# A minibinder against a grass tuliposide A-converting enzyme

The starting design was a 63-residue minibinder that laid its first strand alongside a strand of the target and rested its helix against a target helix. The target was a chloroplastic-like tuliposide A-converting enzyme 2 from the Poaceae, possibly just one domain of it. All structures and binding changes described here came from computation, and none was measured.

Target sequence: MASNTAPAPAADDELLHEFGPLLRVYRSGRLERPLVLPPVAPGLDPSTGVQSKDVDLGAYSARLYLPPTAATTTAKLPVIVYVHGGGFVAESAKSPNYHRFLNDLASACPALGVSLDYRLAPEHPLPAAYDDCLDALRWVLSAADPWVAAH

Starting design: GSRKVLVVEEKLPGNGADVIVLDKDGDVARIIDAQFLELDSDDEDEIARLMIRELVDIVRRYA

The predicted pose of the binder on its target:
Amino acid sequence: MASNTAPAPAADDELLHEFGPLLRVYRSGRLERPLVLPPVAPGLDPSTGVQSKDVDLGAYSARLYLPPTAATTTAKLPVIVYVHGGGFVAESAKSPNYHRFLNDLASACPALGVSLDYRLAPEHPLPAAYDDCLDALRWVLSAADPWVAAH
Amino acid sequence: GSRKVLVVEEKLPGNGADVIVLDKDGDVARIIDAQFLELDSDDEDEIARLMIRELVDIVRRYA
Repeated sequence: MASNTAPAPAADDELLHEFGPLLRVYRSGRLERPLVLPPVAPGLDPSTGVQSKDVDLGAYSARLYLPPTAATTTAKLPVIVYVHGGGFVAESAKSPNYHRFLNDLASACPALGVSLDYRLAPEHPLPAAYDDCLDALRWVLSAADPWVAAH
Repeated sequence: GSRKVLVVEEKLPGNGADVIVLDKDGDVARIIDAQFLELDSDDEDEIARLMIRELVDIVRRYA
């Protein structure tokens, strides 16, 4: 009987770095993000009336938030480009807490929200996240998205 | 028309955010240190409400 492939020995799966509770990096290259929760879908938030949608921007994506006041005014909304926390190694624009936060923020200002789901280190080392943020800002300023153009 | 664009860069937990206000040309016009401080709260919902209140105030003043 061929030997099974036992779990990596301690040296091969040794914890090399720990970034608070956000990220563990193992010798094997395995990563753990203990606090990650399943993503939530964009759509209509019934508590605020804010609508959201995902836009694929190639290397990264953004979730846009359009408050209901956009339907009742011709004035342009301010745009908030939101760069979530997590030290560029954790978190997501699609997480339950950031999704709720952006619905509430967009409604309360009111503003058009642009929440960046930028690439994370170490899978995508810096400056990848910075590049994503700059690219997203140029994209917003270009008014290429119909919500940005119209509202 | 001139569109108001702000970039909110969240800092480390408990240290608030930088709010970067852009001018009409897309250059930085102002940076505001948004402090969601003065609370010893572990209540994430309370922290979020305070963050929103401060960010709304900044948006209304500078956008």

The binder's first strand paired through backbone hydrogen bonds with target Val79, Val81 and Val83. At one end, binder Arg3 bonded to the backbone of target Leu77, Val148 and His151; at the other, binder Glu10 bonded to target Tyr82 and Tyr98. The binder's helix, from Ala48 to Arg60, covered target Phe101, Asp104, Leu105, Ala108 and Cys109.

Each trial edited the best design so far, called the template, and was judged against it. Residues numbered up to 63 below belong to the binder, and higher numbers to the target.

## The paired strand and the helix beside it

Trial 1 made the edit K4R and left predicted binding about the same. Lys4, in the first strand, had held target Val79 through its backbone, and arginine did likewise. Exchanging one long, positive side chain for another probably mattered little to a main-chain bond. The edit was not kept.

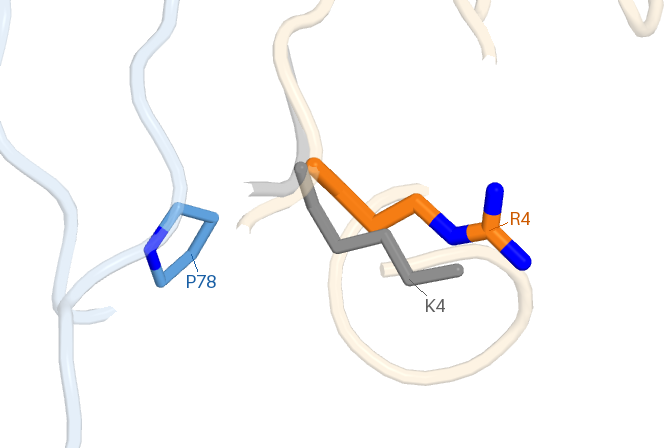
K4R beside target Pro78, with the old side chain in gray, the new one in orange and the target in blue, as in all the close-ups. Here and below, any dashes link polar atoms that lie close in one sampled model; a bond that most other predictions lack is treated as absent in the text.

Trial 2 combined V5P, L6S, V8A and E10L, and was predicted to bind far more weakly. The variant could not be placed reliably, so its contacts were unknown. In the template, Val5 touched target Leu141, Leu6 and Val8 paired with the target strand, and Glu10 bonded to the tyrosines. Proline disrupts strands, serine and alanine offer less greasy surface, and leucine cannot make side-chain hydrogen bonds. Any of these could have contributed, and all were discarded.

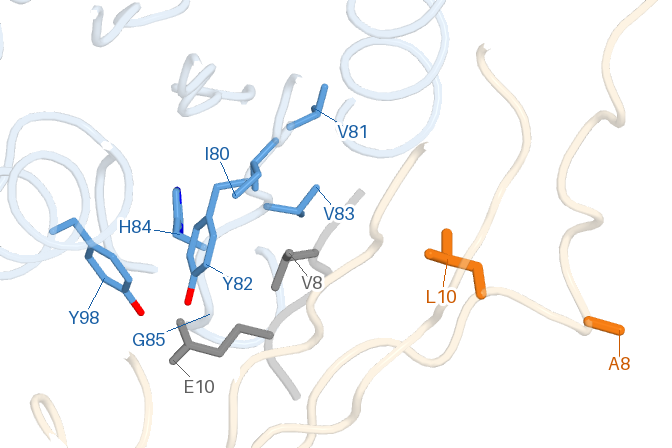
E10L and V8A, with the variant laid onto the earlier design's pose, near target Ile80, Tyr82, Val83 and Tyr98.

With R3M, K4I, M51Q and L55N, trial 3 was predicted to bind much more weakly and gave no dependable placement. Methionine lacked the group with which Arg3 had bonded to the target backbone, while Ile4 altered its strand neighbor. In the helix, polar amides replaced Met51 and Leu55, which had covered target Phe101. Either region might have been responsible, and the template stayed unchanged.

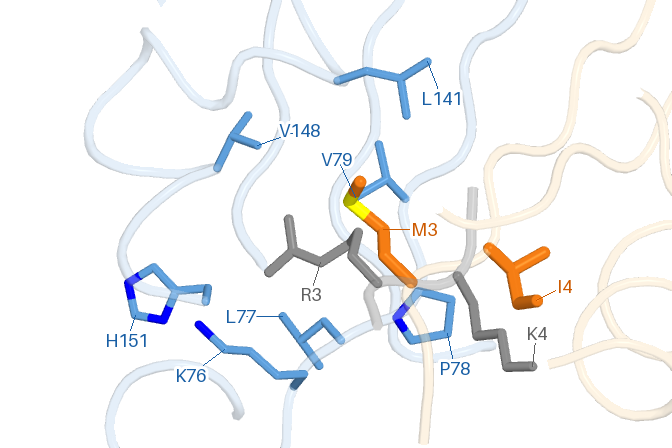
R3M and K4I near target Lys76, Leu77, Val79, Val148 and His151.

Trial 4 introduced L6F, V8T, I52L and L55D, and the prediction was for far weaker binding. Its position on the target was uncertain. Two edits altered the paired strand, and two altered helix residues that had touched target Phe101 and Leu105. Aspartate at 55 was a plausible culprit, since burying a charge among hydrophobic groups is costly, but it was not tested alone. The set was dropped.

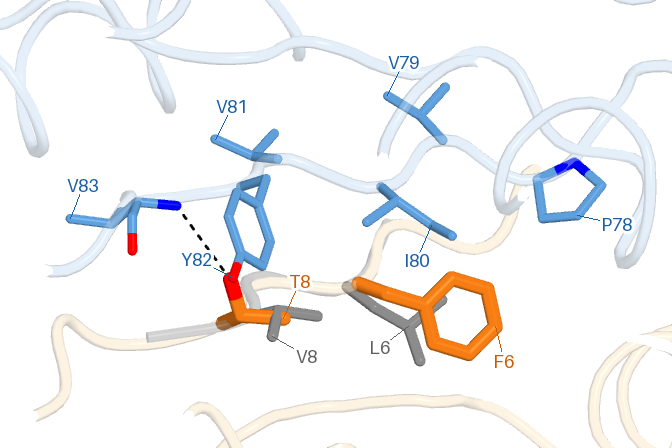
V8T and L6F along the target stretch from Pro78 to Val83.

In trial 5, V8T, E9A, E10D and I52V gave a design predicted to bind much more weakly. Thr8 kept the strand pairing but lost target Ile80, and Ala9 only grazed target Val83. The shorter Asp10 still bonded to both tyrosines but lost its backbone bond with Val83, while Val52 no longer reached target Leu105. Several small retreats may have added up, and none of the edits was retained.

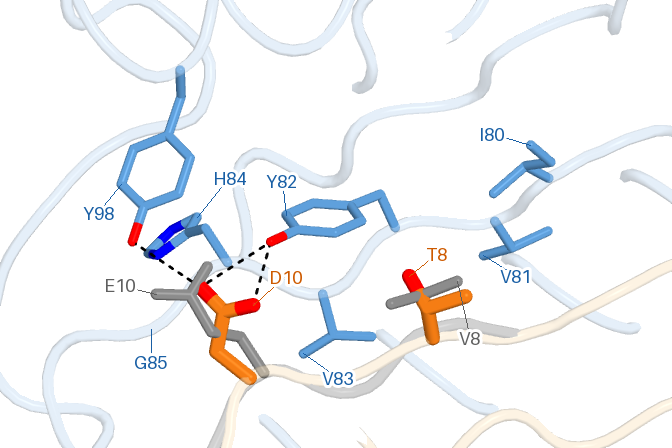
E10D and V8T near target Ile80, Tyr82, Val83, Gly85 and Tyr98.

Trial 6 brought together K4W, L6F, E9V and L39I, and was predicted to bind more tightly. Phe6 kept leucine's backbone bonds and added side-chain contact with target Pro78 and Ile80, a hydrophobic surface suited to an aromatic ring. Val9 touched target Val83 as glutamate had, but with a nonpolar side chain that favors strands. Trp4 retained the bond to target Val79, and loop position 39 made no steady contact before or after.

Elsewhere, binder Glu10 settled against target Tyr82 and His84, and binder Arg3 no longer had its charge close to that of target Lys76. The gain could not be assigned to one edit, and all four entered the template.

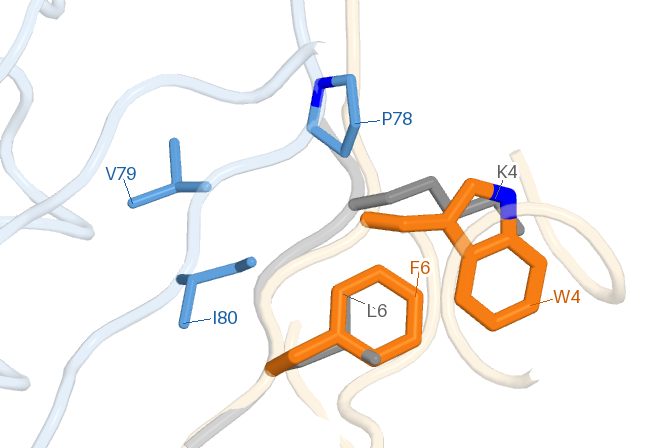
L6F and K4W beside target Pro78, Val79 and Ile80.

Far weaker binding was predicted for trial 7, which carried R3T, F6W, V8A and E10I. No trustworthy arrangement emerged. Thr3 and Ile10 removed the long, hydrogen-bonding side chains at both ends of the strand, Ala8 offered less to target Tyr82, and Trp6 put a larger ring where phenylalanine had met Pro78 and Ile80. Their effects could not be separated, and the template stood.

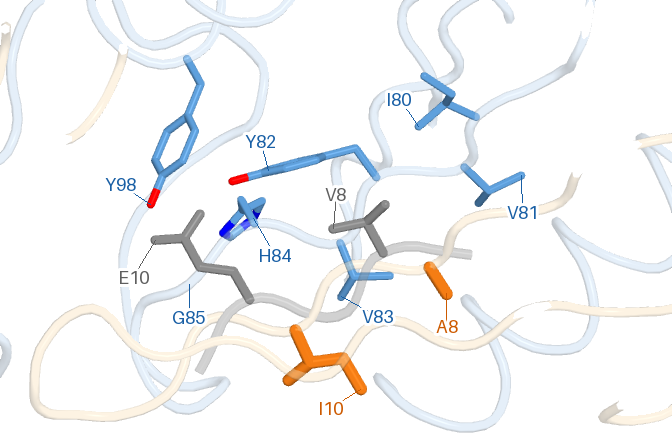
E10I and V8A near target Val81, Tyr82, Val83, His84 and Tyr98.

## The helix end and the far side of the sheet

The single edit V56A, in trial 8, was predicted to bind more tightly. Alanine touched target Ala108 and Cys109 just as valine had. The contacts changed farther away: binder Lys24, in the second strand, now lay against target Leu141 and bonded to its backbone, and binder Ala29 also reached Leu141, while binder Leu22 left target Leu137. Alanine suits a helix better than valine, whose side chain branches near the backbone, so it may have let the binder settle differently. Ala56 joined the template.

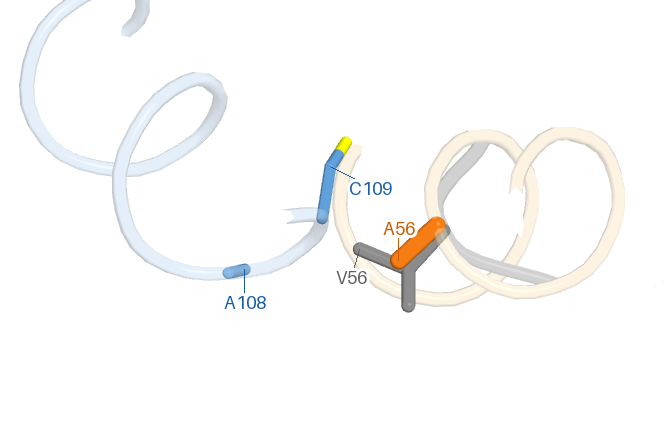
V56A facing target Ala108 and Cys109.

Trial 9, W4R, was predicted to bind about as tightly as the template. The binder shifted, however. Arg4 took over the bonds to target Leu77, Val148 and His151 that Arg3 had made, and binder Val5 replaced position 4 as the partner of target Val79. This end of the strand apparently slipped by one residue, leaving an arginine in the same site. Trp4 remained.

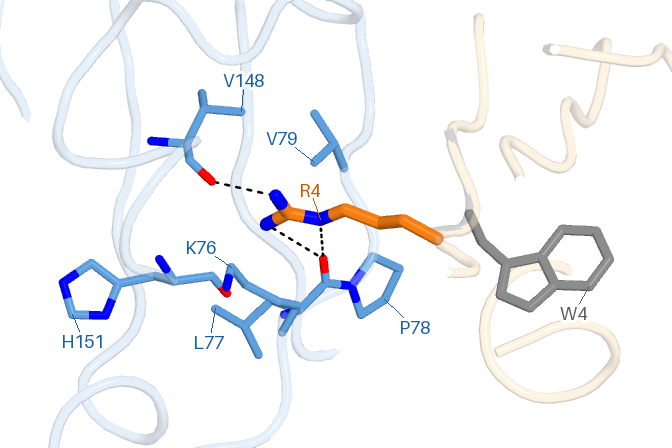
W4R near target Lys76, Leu77, Val79, Val148 and His151.

Predicted binding was also essentially unchanged by A29S in trial 10. Ala29, in the third strand, had rested against target Leu141, whereas the more polar serine only brushed it. That small contact seemed to contribute little, and the edit was not adopted.

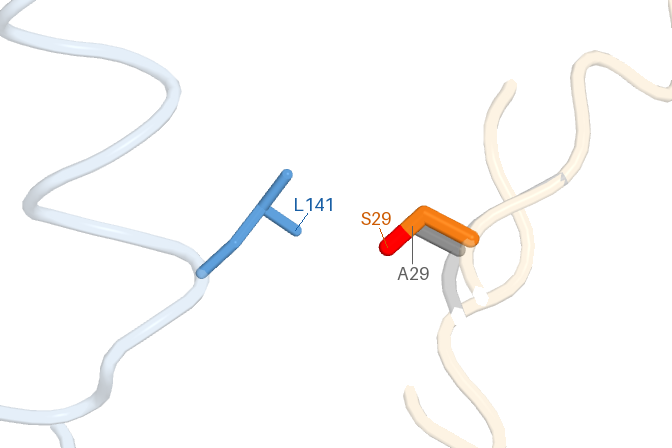
A29S beside target Leu141.

## The helix face and its surroundings

Trial 11 tested M51R, which was predicted to bind more weakly. Arginine still touched target Phe101, but brought a charge to an aromatic surface that neutral methionine probably suited better. Farther off, binder Lys24 lost target Leu141 and binder Arg3 lost its packing against Val148, although binder Leu22 regained Leu137. Met51 stayed.

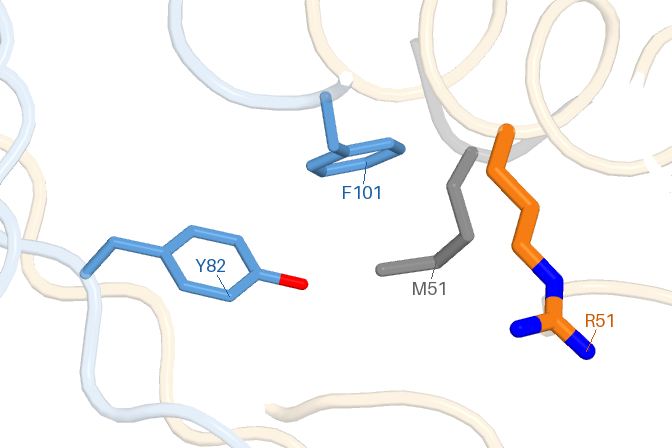
M51R near target Tyr82 and Phe101.

The loop edit K11S, in trial 12, was predicted to bind more weakly too. Neither lysine nor serine had a steady contact with the target, so local contacts did not explain the result. The same distant losses at target Leu141 and Val148 appeared, suggesting an indirect effect on how the binder sat. Lys11 was retained.

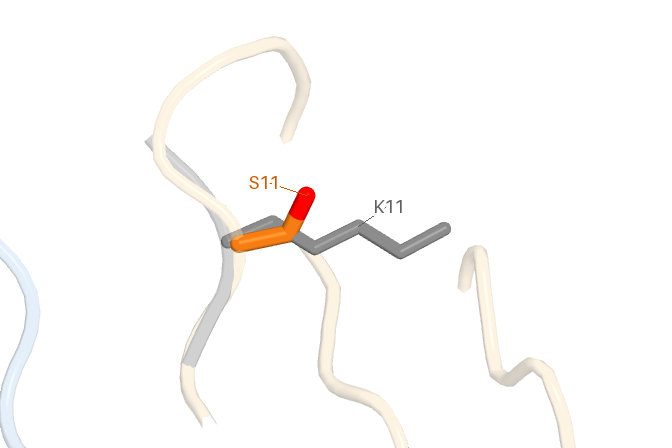
K11S, with no target residue close enough to be drawn.

Trial 13 made the helix edit I52W, and the design was predicted to bind more weakly. Tryptophan kept isoleucine's contacts with target Phe101, Asp104 and Leu105 and also reached Ala108, but the losses at Leu141 and Val148 recurred. The ring may have fitted less well despite covering more surface, though those losses were not specific to it. Ile52 remained.

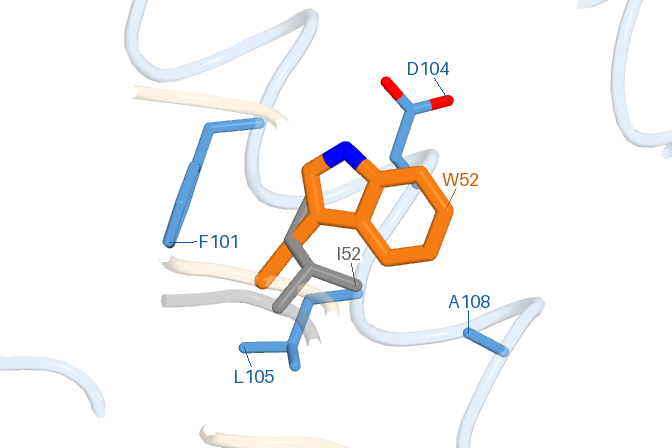
I52W against target Phe101, Asp104, Leu105 and Ala108.

For R3Y, V8Y, A29E and I52R in trial 14, the model predicted far weaker binding. Arg52 formed a salt bridge with target Asp104, and Tyr8 kept valine's contacts. However, Tyr3 retained only a contact with target Lys76, losing arginine's bonds to the target backbone, and both Glu29 and binder Lys24 left target Leu141. The salt bridge evidently could not offset the other changes, and the set was discarded.

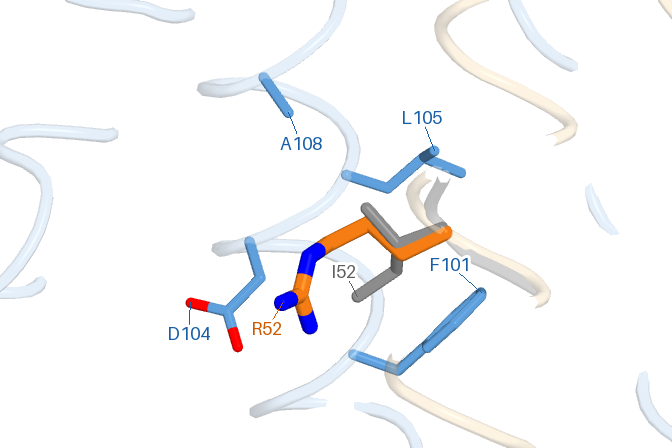
I52R against target Phe101, Asp104, Leu105 and Ala108.

In trial 15, A56K was predicted to bind about as well as the template. Lysine touched the same target residues, Ala108 and Cys109. Small size was therefore unlikely to explain alanine's advantage over valine; a better inference was that alanine and lysine both favor helices and lack a branch near the backbone. Ala56 stayed.

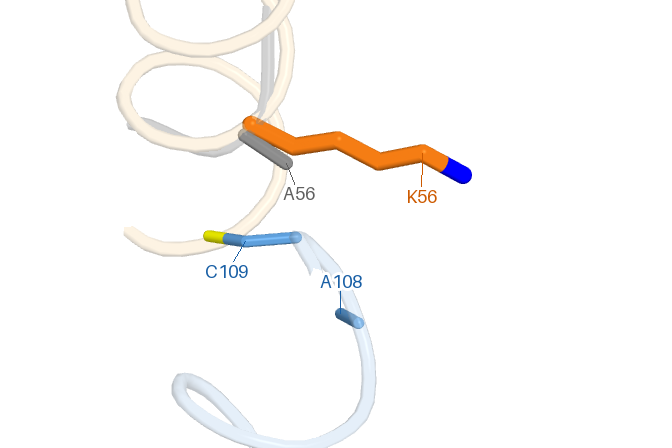
A56K facing target Ala108 and Cys109.

Trial 16 combined F6Y, K24Q, I52L and L55Y, and was predicted to bind much more weakly. Tyr6 preserved phenylalanine's contacts, Leu52 added target Ala108, and Tyr55 reached Tyr82 and Phe101 as well as Leu105. Gln24, however, lost lysine's hold on target Leu141. That loss, or crowding by the larger Tyr55, may have outweighed the added contacts, but neither was isolated. None of the edits was kept.

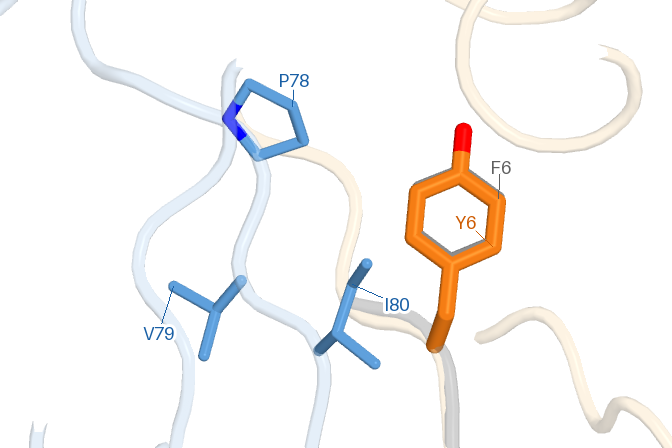
F6Y beside target Pro78, Val79 and Ile80.

## What the target wanted from a binder

The best design was the template from trial 8, carrying K4W, L6F, E9V, L39I and V56A. It was predicted to bind far more tightly than the starting design, with a confidently modelled interface.

Final design: GSRWVFVVVEKLPGNGADVIVLDKDGDVARIIDAQFLEIDSDDEDEIARLMIRELADIVRRYA

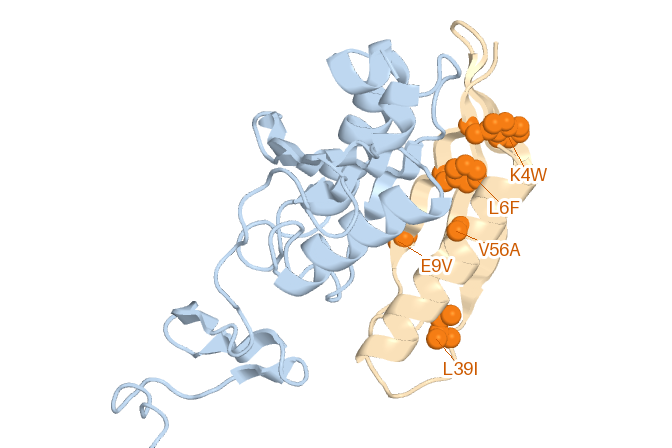
The whole final complex, with the target in pale blue, the binder in pale orange and the side chains that differ from the start as orange spheres.

The predictions favored an intact first strand, paired through positions 4, 6 and 8 and on to 10 with target Val79, Val81 and Val83. Its preferred side chains were hydrophobic in the middle: Phe6 over target Pro78 and Ile80, Val8 against Tyr82, and Val9 against Val83. Long polar residues held the ends, with Arg3 bonding to the target backbone and Glu10 to Tyr82 and Tyr98. Most of this evidence came from combined edits, so the individual preferences remained tentative.

On the helix, the predictions favored moderately sized hydrophobic residues, Met51, Ile52 and Leu55, over target Phe101 and Leu105, and alanine or lysine over valine at 56. Lys24's bond to target Leu141 accompanied the tightest predicted binding, and Lys11 was preferred to serine for unclear reasons. Positions 4 and 29 tolerated the single edits tried.

The predictions disfavored arginine at 51, tryptophan at 52, and every combination that replaced Arg3, Val8, Glu10 or Leu55. Extra contacts at one spot did not ensure tighter predicted binding when the binder lost its hold elsewhere.